# Minibinder replacements against a Polyporales RNase H type-1 domain-containing protein

Target, an RNase H type-1 domain-containing protein from Polyporales (possibly one domain of it): MLLSHLPNELPLAQPIPLNLGWWGDASTSFGIGIVVGPFWAAWSWAPGFVIGPKKDFDIGWAEAVAVELGLRLLLHQDMLRGSPQSSPKLLVRSDNAGVVTVVNKGRSRLRNTNAVLREIYLLLADHRICLTAEHIPSRLNVTDALSRGDVAGFLAGFPSATTQIRFSLPPHLASKLVSM

Starting minibinder: MAYKKYLTPEVKELLKKMMKLVGYAALPYADAVHSGNKERIEYYLKEVKKNPELYKLFLEFIEEVKKAMKEAKQ

Backbone model:
């Protein structure tokens, strides 16, 4: 009997998703940027770690990592405290339609992306979170500049992001990213 | 915040009312309105229109920000 499947097989009737103002983006050339409400964080790829098409890790993997890191940021900041729902439904925005699809399905055909999704879904289950991803055009993704290392451009476009957060990376990411 | 001089009591109160309805999602709405970028405003308008109470507050927020900007120029 597998009752551990509750997060994926018993959809909760939720009236409105809790929208925390959550975006993420990644670039092959620089790293990852995330914002959740007034909180933001950014990382560069560690020296020698290469992202790209036909590599072990591609842009789709990186954007899934951005979703994982945004989730870790909002948990680190205790942003769900006081929620009236015992199983909150959250919304994240991504400009990668493939990442939106795999996050909403909970699986990918790519092994490295599946490892990221497993980390995401373990966190969702531990905190009783339902997650929905929605697509946003790249030109409207506020974290695009941040993912390229352009903090000034990011803050000019999203001045409500007043607080940079730094937090410890999990072991599977610690060798791949350097905190900004 | 870059928009500090446009945060009149009326603008702040409307932002608080929007945040009461939708939490931190209201921050990108406020940033879009203060930027004057029509594409950003129109993008958020699609989701704002789904909630009539939020939509009313959003339209009022736009008008109060315009008023604050006009008064700041005088």
């Amino acid at each position: 009997m597998l009752l551990s499947h509750l997060p994926n097989e018993l959809p909760l009737a939720q009236p409105i998703p809790l929208n925390l103002g959550w975006w993420g983006d990644a670039s092959t050339s620089f790293g990852i940027g995330i914002v959740v409400g007034p909180f933001w964080a950014a990382w560069s790829w560690a020296p020698g770690f290469v992202i790209g098409p036909k590599k072990d890790f591609d842009i789709g993997w990186a954007e899934a990592v951005a979703v994982e890191l945004g989730l870790r940021l909002l948990l680190h900041q205790d942003m769900l405290r006081g929620s009236p729902q015992s199983s909150p439904k959250l919304l994240v925005r991504s400009d990668n339609a493939g990442v939106v699809t795999v996050v909403n399905k909970g699986r990918s055909r790519l092994r490295n992306t599946n490892a990221v999704l497993r980390e995401i879904y373990l966190l969702l289950a531990d905190h009783r979170i339902c997650l929905t991803a929605e697509h946003i055009p790249s030109r409207l993704n506020v974290t695009d500049a941040l993912s390229r290392g352009d903090v000034a451009g990011f803050l000019a476009g999203f001045p409500s992001a007043t607080t940079q957060i730094r937090f410890s990376l999990p072991p599977h990411l610690a060798s791949k990213l350097v905190s900004m | 915040m870059a928009y500090k001089k446009y945060l009149t009591p009326e603008v702040k109160e409307l932002l608080k009312k929007m945040m009461k309805l939708v939490g931190y999602a209201a921050l990108p709405y406020a940033d879009a309105v203060h930027s004057g970028n029509k594409e950003r405003i129109e993008y958020y308008l699609k989701e704002v229109k789904k909630n009539p109470e939020l939509y009313k507050l959003f339209l009022e927020f736009i008008e109060e920000v315009k008023k604050a900007m006009k008064e700041a120029k005088q």

All structures and binding effects here are computed, and only experiments could confirm them.

## A25G+Y29L+D31S+R40L

Computed binding goes down with A25G+Y29L+D31S+R40L, so the starting design remains the parent. In binder helix 2, Gly25 keeps the backbone hydrogen bond to target Asn19, Ser31 keeps hydrogen bonds to target Ser160, and both pack less than before. Position 29 makes no steady contact either way. In helix 3, Leu40 trades a hydrogen bond to the target's Gly157 backbone for packing on Leu140. The binder also shifts and loses its Glu47 salt bridge to target Arg93, which may contribute to the drop.

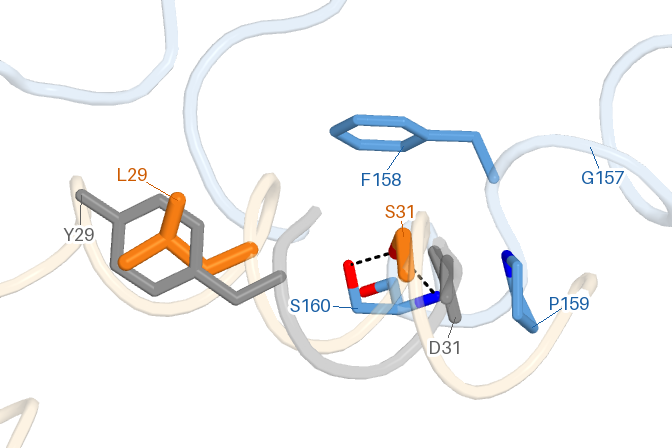
D31S and Y29L near target Gly157, Phe158, Pro159 and Ser160, with old side chains gray, new ones orange and target residues blue. The close-ups each come from a single predicted structure, whose polar contacts are dashed; the text follows the consensus of the predictions, so the two can differ.

## L27A+P28A

Predicted affinity falls sharply for L27A+P28A, which cannot be placed reliably on the target. In the parent's helix 2, Leu27 lies against target Gly37, Pro38 and Ser160, and Pro28 against Trp23 and Phe158. Two alanines probably leave too little nonpolar surface to cover this patch.

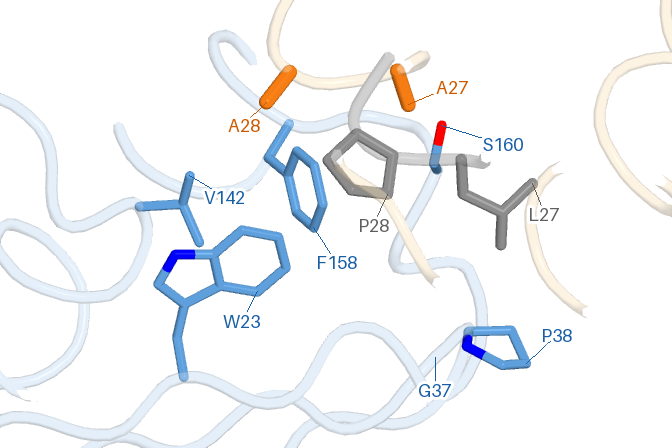
L27A and P28A with target Trp23, Gly37, Pro38, Phe158 and Ser160.

## D31N+E47R

D31N+E47R is strongly disfavored by the calculation, and its binding mode is uncertain. The parent's Asp31 hydrogen-bonds to target Ser160, while Glu47 in helix 3 pairs with target Arg93. Asparagine can still form hydrogen bonds, but arginine at 47 would turn attraction into repulsion, making it the likelier culprit.

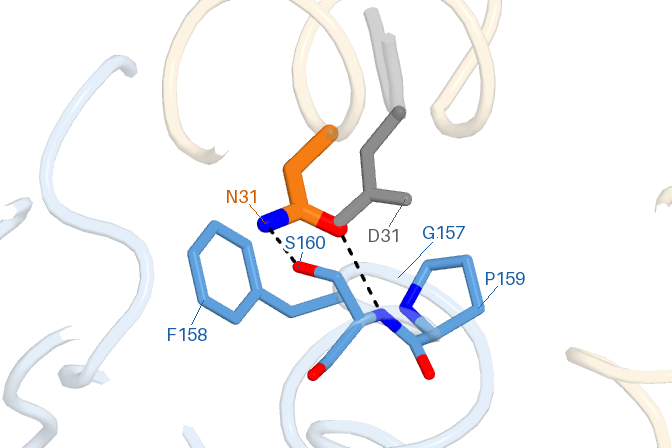
D31N beside target Gly157, Phe158, Pro159 and Ser160.

## E39R

The predicted effect of E39R is negative. Glu39 in binder helix 3 forms a salt bridge with target Arg139 and packs against it and Leu140. Arg39 still touches Arg139, but now brings like charges together and gives up the Leu140 contact. As a lone replacement, it supports keeping an acid here.

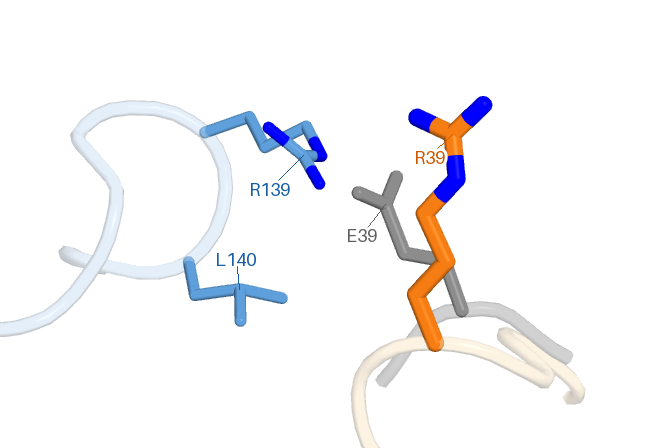
E39R with target Arg139 and Leu140.

## L27S+E47K

With L27S+E47K, computed binding goes far down and no dependable pose emerges. Serine is small and polar where Leu27 covered target Gly37 and Pro38, and lysine puts a positive charge where Glu47 paired with target Arg93. Either could account for the loss.

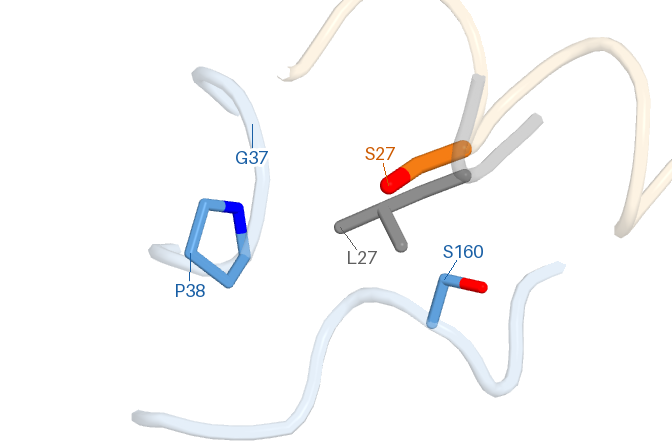
L27S near target Gly37, Pro38 and Ser160.

## R40L+Y43E

Predicted affinity falls with R40L+Y43E. The parent's Tyr43, in helix 3, hydrogen-bonds to target Arg93 and packs on Ile136 and Leu140. Glu43 retains only the Leu140 contact, and Leu40 merely grazes the target, without the old bond to Gly157. The binder shifts, losing its backbone bond to Asn19 and Leu27's hold on Gly37 and Pro38. An acid seems a poor substitute for the ring, even with an arginine nearby.

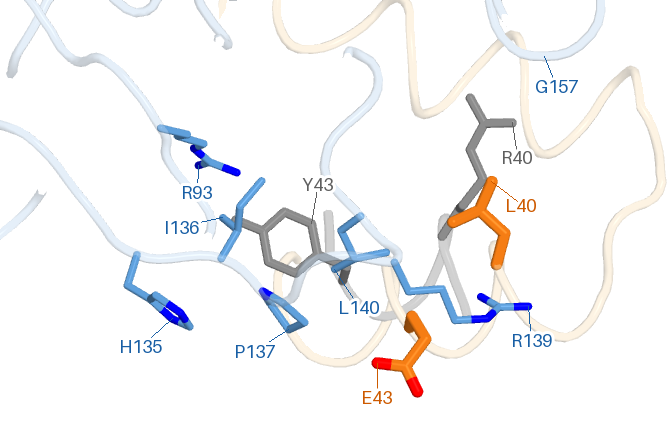
Y43E and R40L with target Arg93, Ile136, Arg139, Leu140 and Gly157.

## L27K+E47D

The calculation disfavors L27K+E47D. Binder Lys27 gains a backbone hydrogen bond with target Ser160 but leaves Gly37 and Pro38. Asp47 preserves the Arg93 salt bridge and hydrogen-bonds to Asn19, though it sits near the target's acidic Glu134. Lost nonpolar packing is a plausible cost, while the retained acid may explain why this mutant still docks.

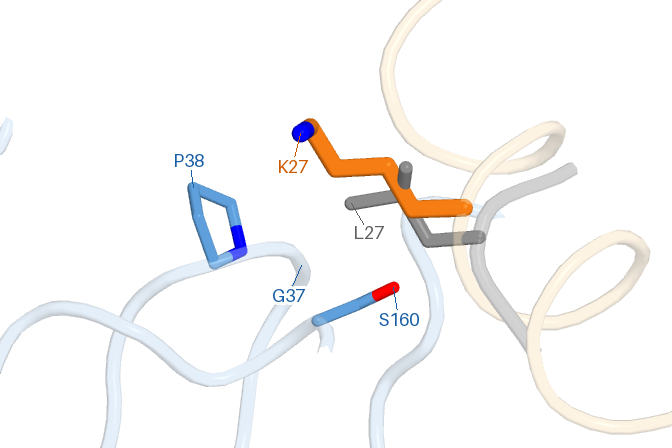
L27K with target Gly37, Pro38 and Ser160.

## A25L+E47K

A25L+E47K has a strongly negative predicted effect, leaving the complex ill-defined. Binder Ala25 sits backbone to backbone with target Asn19, where leucine may be too bulky. Lys47 again removes the acid that faces target Arg93, so crowding cannot be separated from charge.

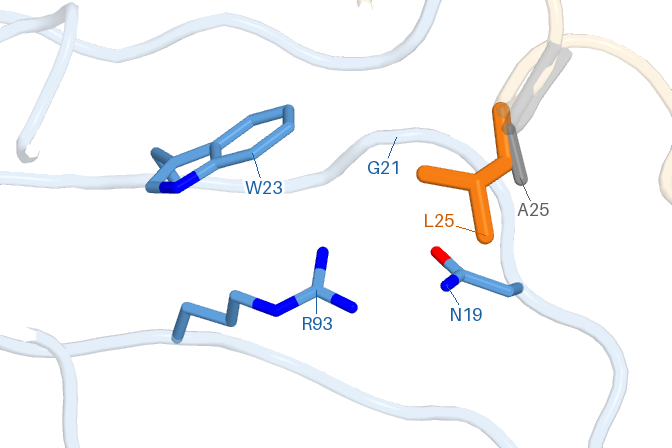
A25L laid onto the parent's pose, with target Asn19, Gly21, Trp23 and Arg93.

## A25S+D31F

Computed binding drops steeply for A25S+D31F, and no trustworthy placement is found. Phenylalanine cannot make the side-chain hydrogen bonds that binder Asp31 offers target Ser160, and it may crowd that loop. Ser25 adds a hydroxyl close to target Asn19, with an effect this pair cannot resolve.

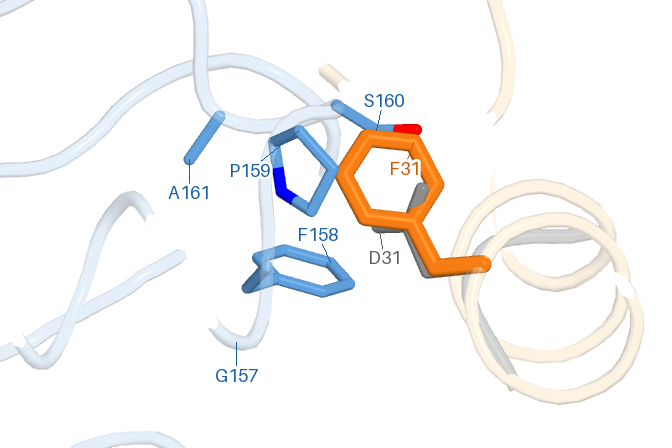
D31F laid onto the parent's pose, with target Gly157, Phe158, Pro159, Ser160 and Ala161.

## A25G

Predicted affinity rises with A25G alone, and this mutant becomes the parent. Gly25 gives up alanine's packing on target Asn19 but keeps the backbone hydrogen bond, and Tyr3 in the binder's N-terminal loop gains a hydrogen bond to target Ser160. Removing the methyl may let the backbones settle together more comfortably. The first mutant's decline therefore probably came from its other replacements or their combination.

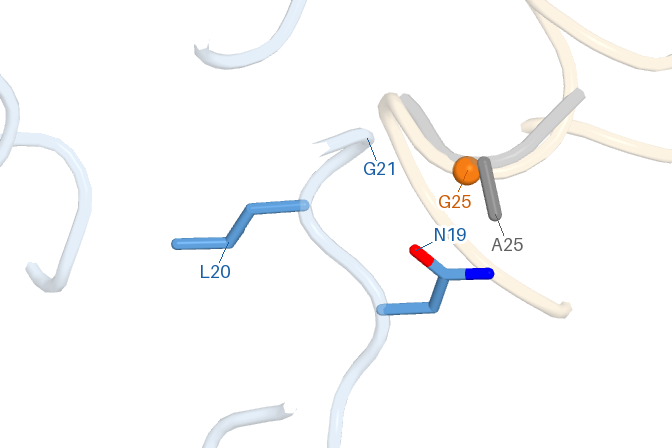
A25G beside target Asn19, Leu20 and Gly21.

## A2K+L27R+D31E+E47Q

A2K+L27R+D31E+E47Q is heavily disfavored by the calculation and yields no convincing pose. Binder Ala2 only brushes target Pro159, so the other replacements look more consequential. Arg27 puts charge on a nonpolar patch, Glu31 lengthens the side chain that bonds to Ser160, and neutral Gln47 cannot form the salt bridge to Arg93.

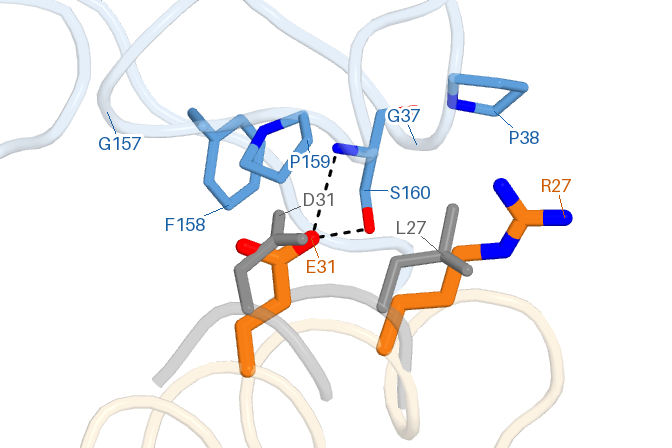
D31E and L27R with target Gly37, Pro38, Phe158, Pro159 and Ser160.

## A2L+L15K+R40L+Y44H

Computed binding goes up with A2L+L15K+R40L+Y44H, and all four are carried forward. In binder helix 1, Lys15 reaches target Ser160 with a hydrogen bond, where leucine had no steady contact, while Tyr3 loses its own bond to that serine. Leu40 exchanges the Gly157 bond for nonpolar packing on Leu140, and His44 rests on Trp23 as tyrosine did. Leu2 makes no lasting contact.

No single replacement can take the credit. R40L also appears in two disfavored mutants, so its value may depend on its neighbors.

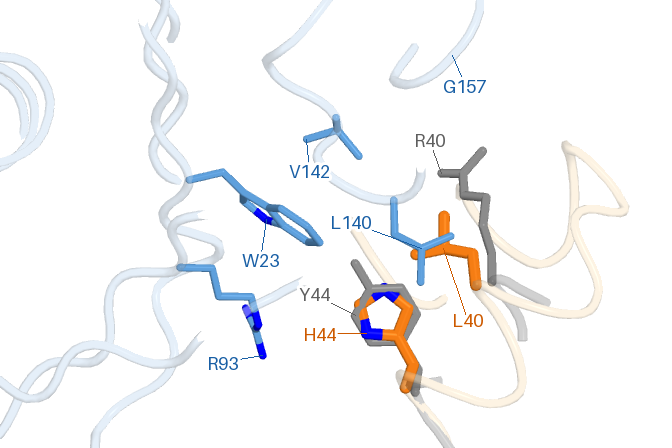
R40L and Y44H with target Trp23, Arg93, Leu140, Val142 and Gly157.

## Y3I+D31N

For Y3I+D31N the predicted effect is negative. Binder Ile3 still packs on target Pro159, and Asn31 keeps the hydrogen bonds to Ser160 but no longer packs against it. These small changes do not clearly explain the decline. Still, the mutant docks with Asn31, which points to Arg47 as the main trouble in D31N+E47R, although the parent differs.

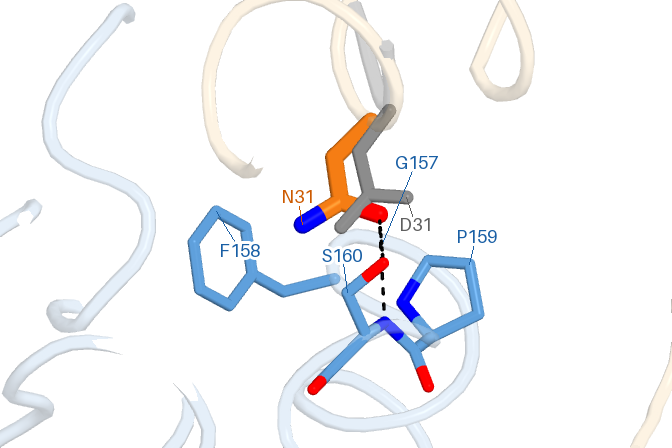
D31N with target Gly157, Phe158, Pro159 and Ser160.

## H34L+S35A

H34L+S35A is favored by the calculation and becomes the parent. Neither original helix 2 residue touches the target steadily, and neither does Leu34, but Ala35 packs on target Gly157. The binder's N-terminal loop also engages Ala156, with Leu2 packing against it and Tyr3 hydrogen-bonding to its backbone. Both new residues suit a helix, so a steadier helix 2 may contribute too.

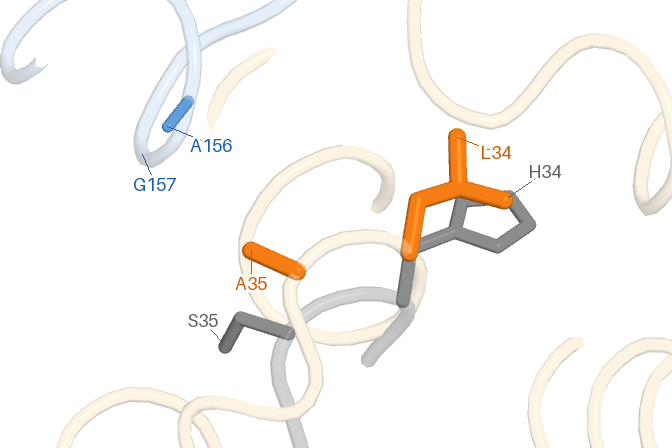
S35A and H34L near target Ala156 and Gly157.

## Y3H+K15E+V22Q+Y24V

Predicted affinity falls a long way with Y3H+K15E+V22Q+Y24V. The parent's Tyr24, in helix 2, spreads across target Leu20, Gly37, Pro38 and Met79, whereas Val24 touches only Asn19. His3 loses the Ala156 bond and Pro159 packing, and Glu15 loses the Ser160 bond. Gln22 in helix 1 picks up target Leu18, apparently too little to offset these losses.

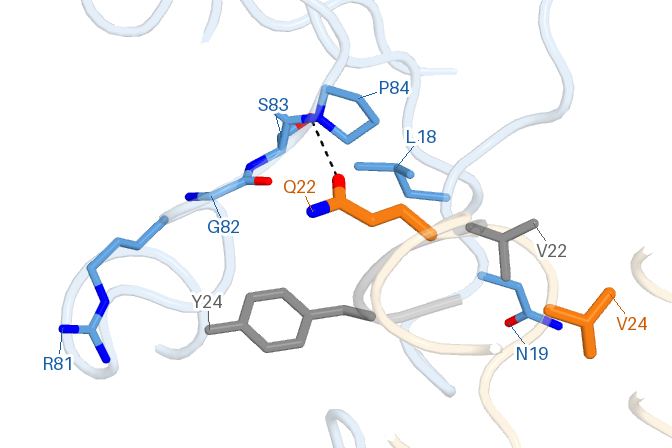
Y24V and V22Q, with the parent laid onto the new pose, near target Leu18, Asn19 and Arg81 to Pro84.

## Y24T+P28F

Y24T+P28F sends computed binding down. Binder Phe28 keeps proline's contacts with target Gly21, Trp23 and Phe158 and extends to Val35 and Val142. Thr24 hydrogen-bonds to the Leu20 backbone but packs only on Pro38, and binder Ala35 leaves Gly157. Losing the broad Tyr24 ring may outweigh the added packing, though Phe28 is never tested alone.

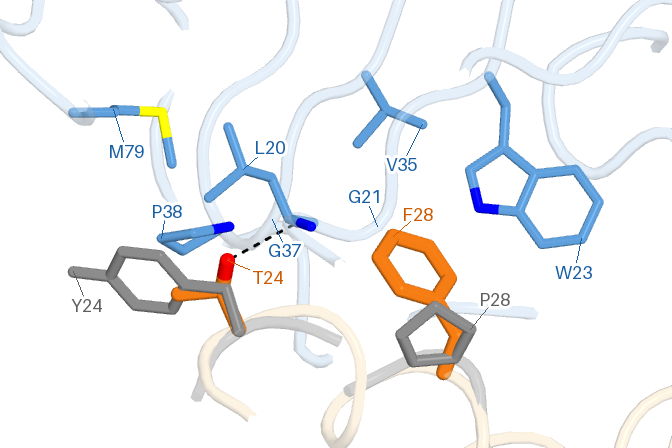
Y24T and P28F with target Leu20, Gly21, Trp23, Val35, Gly37, Pro38 and Met79.

## The final design

The best design carries A2L+L15K+A25G+H34L+S35A+R40L+Y44H. Its predicted binding is far stronger than that of the starting design, and its interface is modelled with confidence.

Final sequence: MLYKKYLTPEVKELKKKMMKLVGYGALPYADAVLAGNKELIEYHLKEVKKNPELYKLFLEFIEEVKKAMKEAKQ

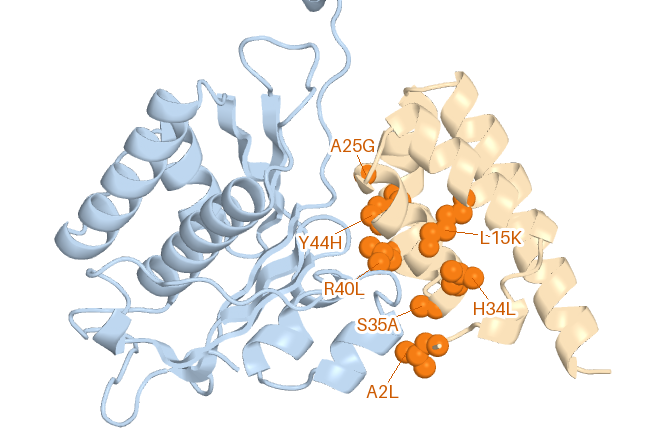
The final complex, with the target pale blue, the binder pale orange and side chains that differ from the start as orange spheres.

## What the target wants from a binder

In binder helix 2, the predictions favor a broad aromatic at 24 and leucine at 27 over the target's Gly37 and Pro38, with Pro28 against Trp23 and Phe158. Glycine is preferred to alanine at 25, beside the Asn19 backbone, and Asp31 is the best-supported partner for Ser160.

In helix 3, they favor acids at 39 and 47, facing target Arg139 and Arg93, and a tyrosine at 43 that combines hydrogen bonding with packing. Leu40 on Leu140 and His44 on Trp23 fit the best design, as do Leu2, Tyr3, Lys15 and Ala35 along the target's Ala156 to Ser160 stretch.

The calculations argue against positive charge at 39 or 47, small residues at 24, small or charged ones at 27, and bulk at 25 or 31. Only A25G and E39R are tested singly, so the other preferences are inferred from combined replacements and their modelled contacts.